# Fitting a nanobody to a GSKIP domain protein

The starting design is a nanobody modelled against a mostly helical surface of a GSKIP domain-containing protein from Symbiodiniaceae. All structures and binding effects here come from prediction, not laboratory measurement.

Target: MLEPRPLAEDLYHYKEHYQDMFHELEIIRAVPGEPTAHFRLVSRLPSRRTVEVLLSESAFHVQKDSQEESTLRDAKFESFEQLLSSLDGAEVFGTRLCDLVSQRLREDAGDAKSEADDADL

Starting nanobody: EVQLVESGGGLVQPGGSLRLSCAASGRTFSSTDFAWFRQAPGQEREFVAGISGSIGLPLYADSVRGRFTNSRDNSKNTLYLQMNSLRAEDTAVYYCAASRSPFIFDLLLGRAEAYWGQGTLVTVSS

Folding the sequences together gives this model.
Amino acid sequence: MLEPRPLAEDLYHYKEHYQDMFHELEIIRAVPGEPTAHFRLVSRLPSRRTVEVLLSESAFHVQKDSQEESTLRDAKFESFEQLLSSLDGAEVFGTRLCDLVSQRLREDAGDAKSEADDADL
Amino acid sequence: EVQLVESGGGLVQPGGSLRLSCAASGRTFSSTDFAWFRQAPGQEREFVAGISGSIGLPLYADSVRGRFTNSRDNSKNTLYLQMNSLRAEDTAVYYCAASRSPFIFDLLLGRAEAYWGQGTLVTVSS
């Protein structure tokens, strides 16, 4: 059975485990049990774009955008990946994700047994 | 539980094409993140291609971009990997993986709890 994760826990998960996909994620408000959470995200170069996002069960809702003529202000995304893809562009996002995955897989193999190899029942 | 069965591997000449299939059974296919990995003898498992359940974004390793196409057919609960312009270095056992996590990045890094198929062998040789 799949249980939905709380919004605050999901936000901390993005900050901790997806840090290579952005420059900075500042949590403005993430209170367990509240129906929303609020964070500020700075994308990586070349875009280096800042957005403030209201996270709910239904959407990542862009509240503010550092670009003067924003196309993202008030946009709603269903996932963190959609948000990042829109900030960086789908091709840059996809390439960056693949590069980081390849790098991390090599690092894990070089330092220790992979956690997948420890996926034991 | 999710079970994954890969098929479509075989022997092909350089420059040739193959289409791999990954039949999934169990949980709802449309919500699941999937990835293809491959492993040549004596080498480490390598990410090949992925597809997000939430946004349908196909992802590719640099070594296969432009040659391989990742897709899914929800009506048959099946993923496909169309491999064109095959090269000797594409020789490997190809594995399908399905995420148990909503975070596709974790799947692609091999950190997520995932279901794995048994693999299908692709040999590219003249």

Numbering runs sequentially along each chain, without an antibody scheme. The nanobody's CDR3 loop reaches target helix residues including Y14, Y18 and V101, while CDR2 rests on target Q82, F93, L97 and C98. Every replacement is in the nanobody, and each mutant is built on and compared with the baseline, the best design so far.

## S52L and F105L

Problem: S52 in CDR2 has no steady contact, while F105 in CDR3 packs against target Y18, L97, L100 and V101. Are S52L and F105L a predicted upgrade for binding?

Solution: Yes, and both enter the baseline. The nanobody shifts, L52 meets target F93, L105 lies against target H17, Y18 and L100, and nanobody L57 gains target A90. The added hydrophobic contact may help, but neither replacement is tested alone.

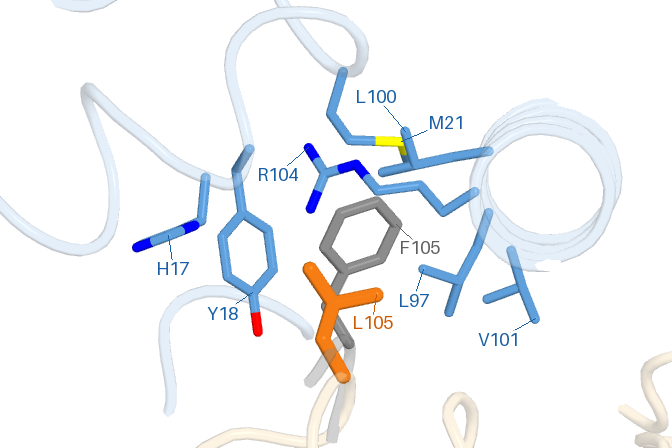
F105L near target Y18, L97 and L100, with the old side chain gray, the new one orange and target residues blue. The close-ups each come from a single predicted structure, whose polar contacts are dashed; the description keeps to bonds found in a majority of the models.

## I104M and L105F

Problem: In CDR3, I104 touches target Y18 and E81, and L105 touches target H17, Y18 and L100. Is complex formation predicted to be favoured or disfavoured by I104M with L105F?

Solution: Disfavoured, so the baseline stays. M104 makes a backbone hydrogen bond to target Y18, and F105 contacts target Y18, M21, L97 and L100. However, the pose moves and nanobody L59 loses target G94. The longer side chains may fit this surface less well.

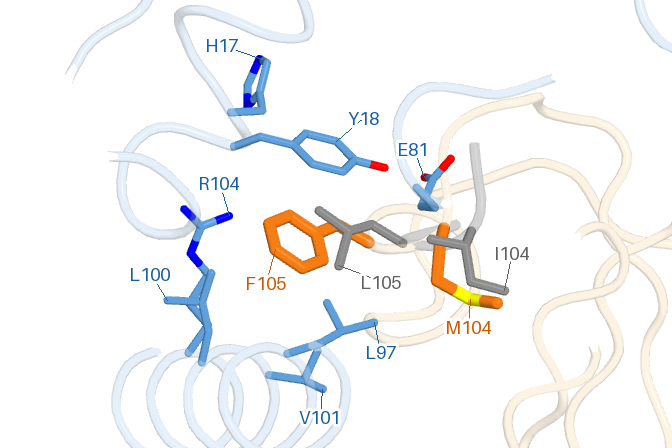
L105F and I104M near target Y18, E81 and L100.

## L59S and P102Y

Problem: L59 in CDR2 covers target G94, L97 and C98, while P102 in CDR3 has no lasting contact. Do L59S and P102Y give a better, worse or equivalent predicted binder?

Solution: A far worse one, and both are dropped. No reliable pose emerges. Small, polar serine may leave a hydrophobic patch uncovered, though the tyrosine could also be responsible.

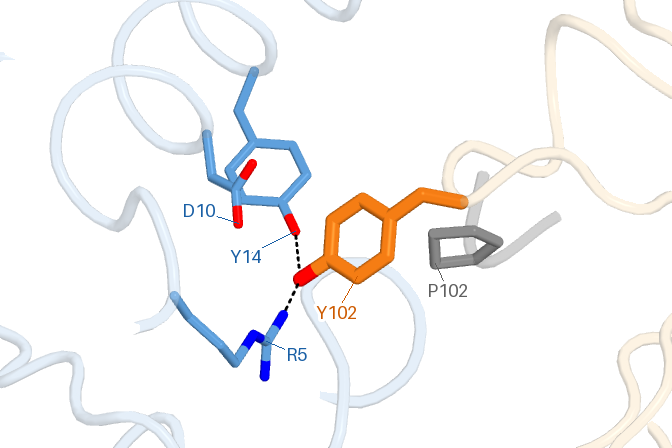
P102Y near target R5, D10 and Y14.

## F103L

Problem: F103 in CDR3 rests against target D10, H13 and Y14. Should F103L go into affinity maturation?

Solution: No, it is predicted to undermine binding. L103 keeps target H13 and Y14 but loses D10, and nanobody L57 loses target A90. Leucine probably cannot match the broad, flat face of the ring.

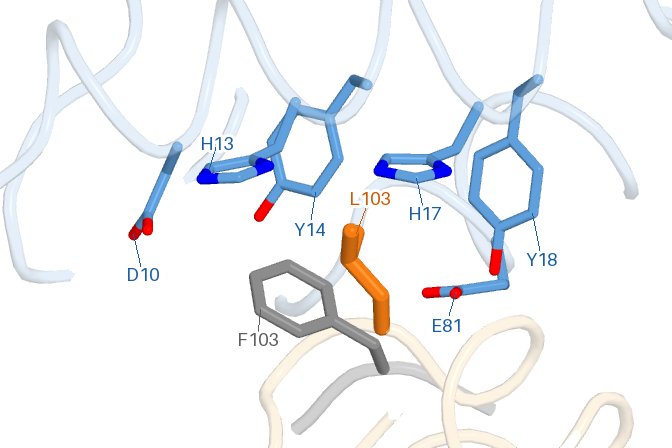
F103L near target D10, H13 and Y14.

## L57I and F103L

Problem: L57 in CDR2 touches target A90, and F103 touches target D10, H13 and Y14. Is the nanobody predicted to bind better with L57I and F103L?

Solution: No, worse, and neither is kept. The model cannot place this mutant with confidence. Since F103L is unfavourable alone, the effect of L57I remains unclear.

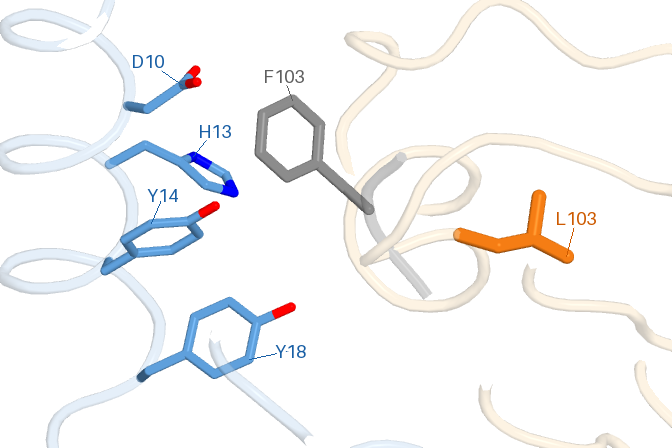
F103L near target D10, H13, Y14 and Y18.

## P102Q

Problem: P102 makes no steady contact with the target. If we make P102Q, do we lose predicted affinity?

Solution: No, we gain it, and Q102 joins the baseline. It hydrogen-bonds to target D10, although nanobody L57 loses target A90. The gain plausibly comes from giving that acidic side chain a hydrogen-bond donor, which proline lacks.

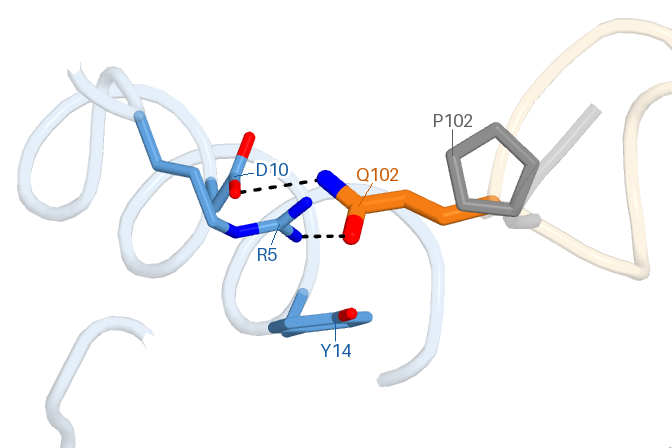
P102Q near target R5, D10 and Y14.

## L59E

Problem: L59 lies across target G94, L97 and C98. Is L59E an upgrade over the baseline?

Solution: No, it is a large predicted downgrade and is discarded. There is no dependable pose. Burying a charge against this nonpolar patch is probably costly, which fits the earlier result with serine.

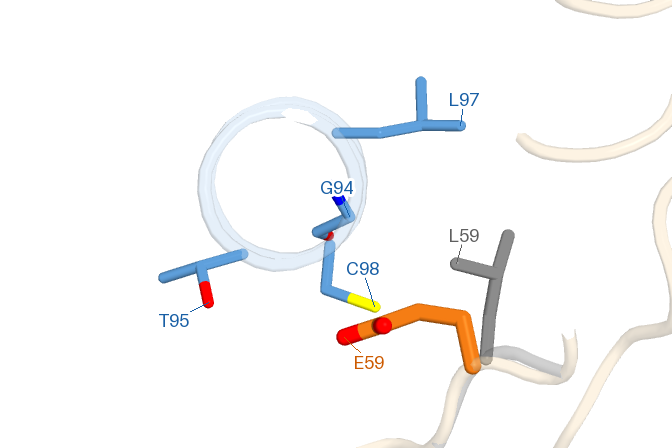
L59E, laid onto the earlier design's pose, near target G94, L97 and C98.

## A112V

Problem: A112 in CDR3 has no regular target partner. Does A112V favour or disfavour the modelled complex?

Solution: Neither; predicted binding is about the same, and alanine stays. Valine also finds no steady partner, so its extra bulk seems to go unused.

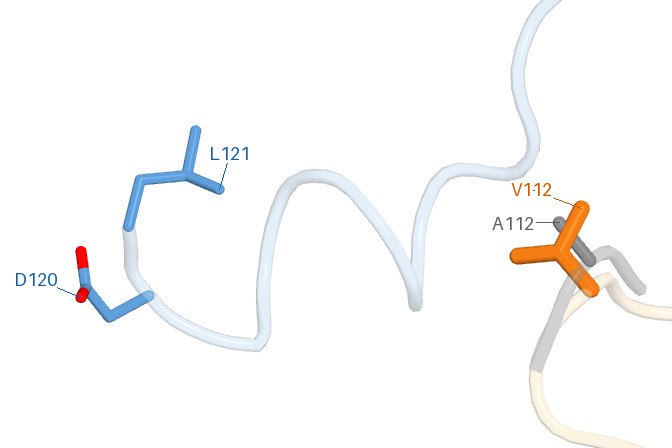
A112V with target D120 and L121.

## F103L with Q102 in place

Problem: F103 still touches target D10, H13 and Y14, now with Q102 as its neighbour. Does F103L give a better, worse or equivalent predicted binder here?

Solution: A far worse one, so F103 stays. The pose shifts and L103 lies against target Y14, Y18 and E81. Nanobody D106 gains a hydrogen bond to target H13, but Q102 loses its bond to target D10, and nanobody D33 nears the like-charged target E81. The ring may hold the loop in register.

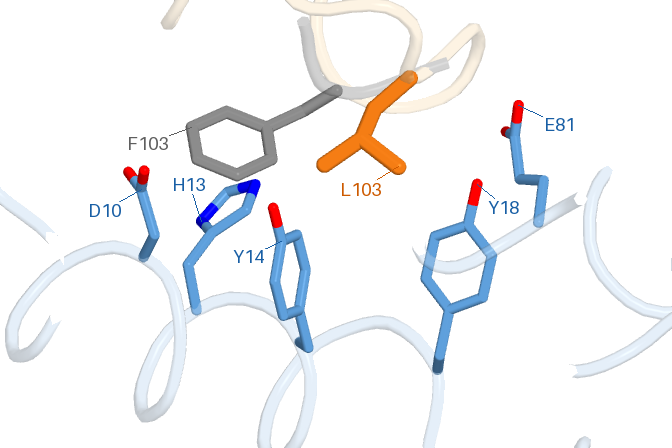
F103L near target D10, Y14, Y18 and E81.

## I104V

Problem: I104 packs against target Y18 and E81, and its backbone hydrogen-bonds to that tyrosine. Should I104V go into affinity maturation?

Solution: Yes, it is predicted to boost binding and enters the baseline. Valine, one carbon smaller, keeps the same interactions, so the contacts do not explain the gain.

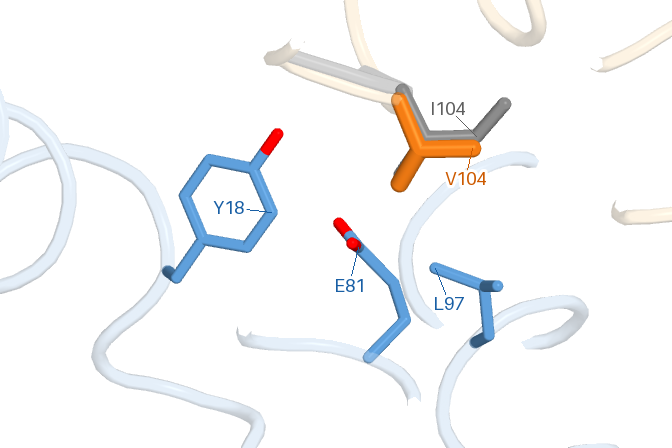
I104V near target Y18, E81 and L97.

## I55L, L57V, F103Y and L108S

Problem: In CDR2, I55 touches target Q82 and F93, and L57 also touches F93. In CDR3, F103 meets target D10, H13 and Y14, and L108 meets target L97 and V101. Is predicted binding better with I55L, L57V, F103Y and L108S?

Solution: No, much worse, and all are dropped. No trustworthy pose is found. Altering several hydrophobic contacts at once may be too disruptive, but no single replacement can be blamed.

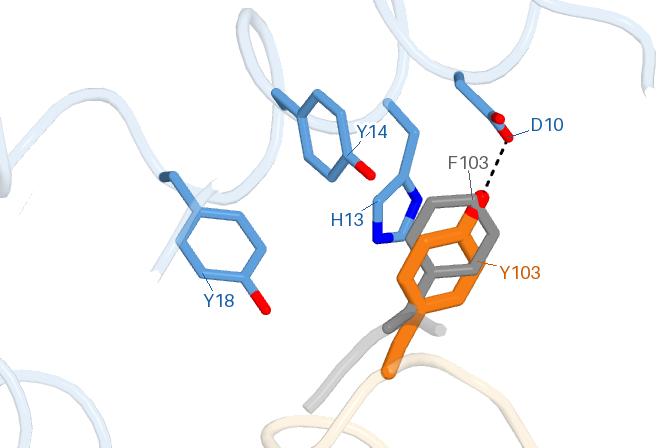
F103Y near target D10, H13 and Y14.

## S99K, S101G, Q102R and L107F

Problem: In CDR3, Q102 hydrogen-bonds to target D10, while S99, S101 and L107 lack steady contacts. If we make S99K, S101G, Q102R and L107F, do we lose predicted affinity?

Solution: No, we gain it, and all four are carried forward. R102 forms a salt bridge with target D10 and packs against target P6, while the other three still lack partners. Nanobody I55 gains target E81 and S85, and L57 regains target A90, though S54 and V104 lose packing against target Q82 and Y18, respectively. The charge pair is a plausible contributor, but it is not tested alone.

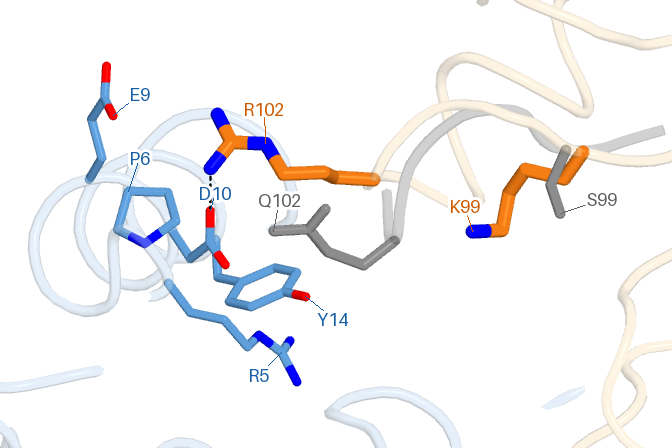
Q102R and S99K near target P6, E9 and D10.

## F103G and R111H

Problem: F103 sits against target D10, H13 and Y14, and R111 in CDR3 forms a salt bridge with target D108. Are F103G and R111H an upgrade?

Solution: No, they are a large predicted downgrade, and the baseline stands. G103 only grazes target Y18, and H111 hardly reaches target D108. The pose shifts and CDR2 loses contacts with target E81 and F93. Removing both a ring and a charge pair probably loosens the interface.

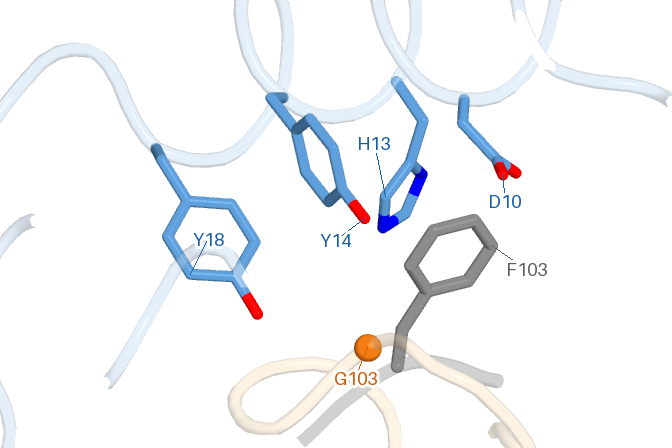
F103G near target D10, H13, Y14 and Y18.

## S54T, F103E, L105A and L109S

Problem: S54 in CDR2 hydrogen-bonds to target S79 and, through the backbone, Q82. In CDR3, F103 contacts target D10, H13 and Y14; L105 contacts target Y18, L100 and V101; and L109 contacts target V101, R104 and L105. Do S54T, F103E, L105A and L109S favour or disfavour the modelled complex?

Solution: They strongly disfavour it, and none is kept. T54 retains only the bond to target S79. E103 moves to target H13, H17 and Y18, and both it and nanobody D106 form salt bridges with target R104. A105 touches target L100 and R104, and S109 keeps only target L105. The new charge pairs apparently cannot repay the lost hydrophobic packing.

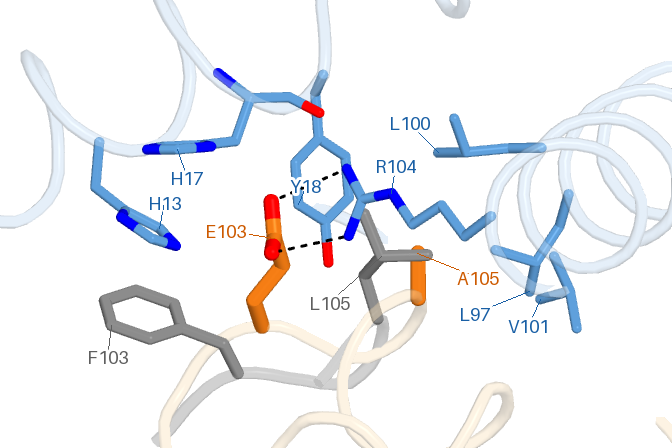
L105A and F103E near target H13, Y18, L100 and R104.

## E113P

Problem: E113 in CDR3 has no steady target contact. Does E113P give a better, worse or equivalent predicted binder?

Solution: A roughly equivalent one, so E113 stays. Proline makes no lasting contact either, suggesting that this position lies outside the interface.

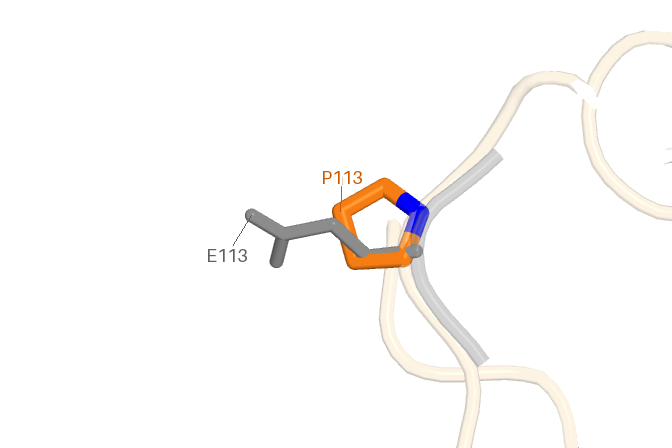
E113P, with no target residue close enough to be drawn.

## What this target wants

The best design carries S52L, S99K, S101G, P102R, I104V, F105L and L107F. It is predicted to bind far better than the start, with a confidently modelled interface.

Final nanobody: EVQLVESGGGLVQPGGSLRLSCAASGRTFSSTDFAWFRQAPGQEREFVAGILGSIGLPLYADSVRGRFTNSRDNSKNTLYLQMNSLRAEDTAVYYCAAKRGRFVLDFLLGRAEAYWGQGTLVTVSS

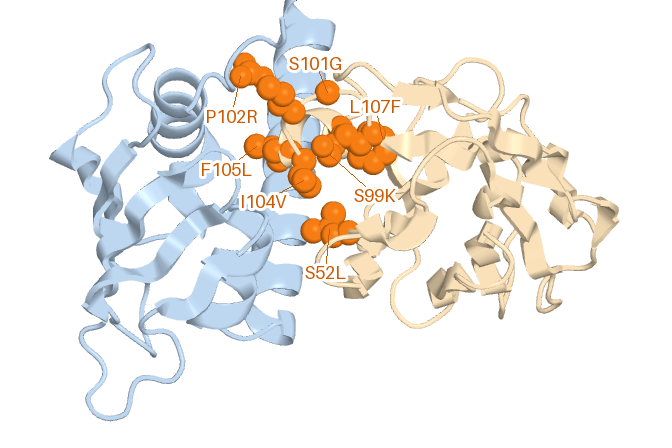
The final complex, with the target pale blue, the nanobody pale orange and side chains changed from the start as orange spheres.

The predictions favour a hydrophobic core with polar contacts around it. The clearest preferences are phenylalanine at nanobody position 103, against target D10, H13 and Y14, and leucine at 59, against target G94 and C98. Valine is preferred to isoleucine at 104. With less direct evidence, aliphatic side chains suit nanobody positions 52, 55 and 57 around target F93, and 105, 108 and 109 around target V101.

Target D10 appears to reward a hydrogen-bond donor or positive charge at nanobody position 102. The final model also pairs nanobody R111 with target D108 and nanobody S54 with target S79. The predictions argue against shrinking F103, putting a charge at 59, or trading several hydrophobic contacts for small or polar side chains, even when new salt bridges form.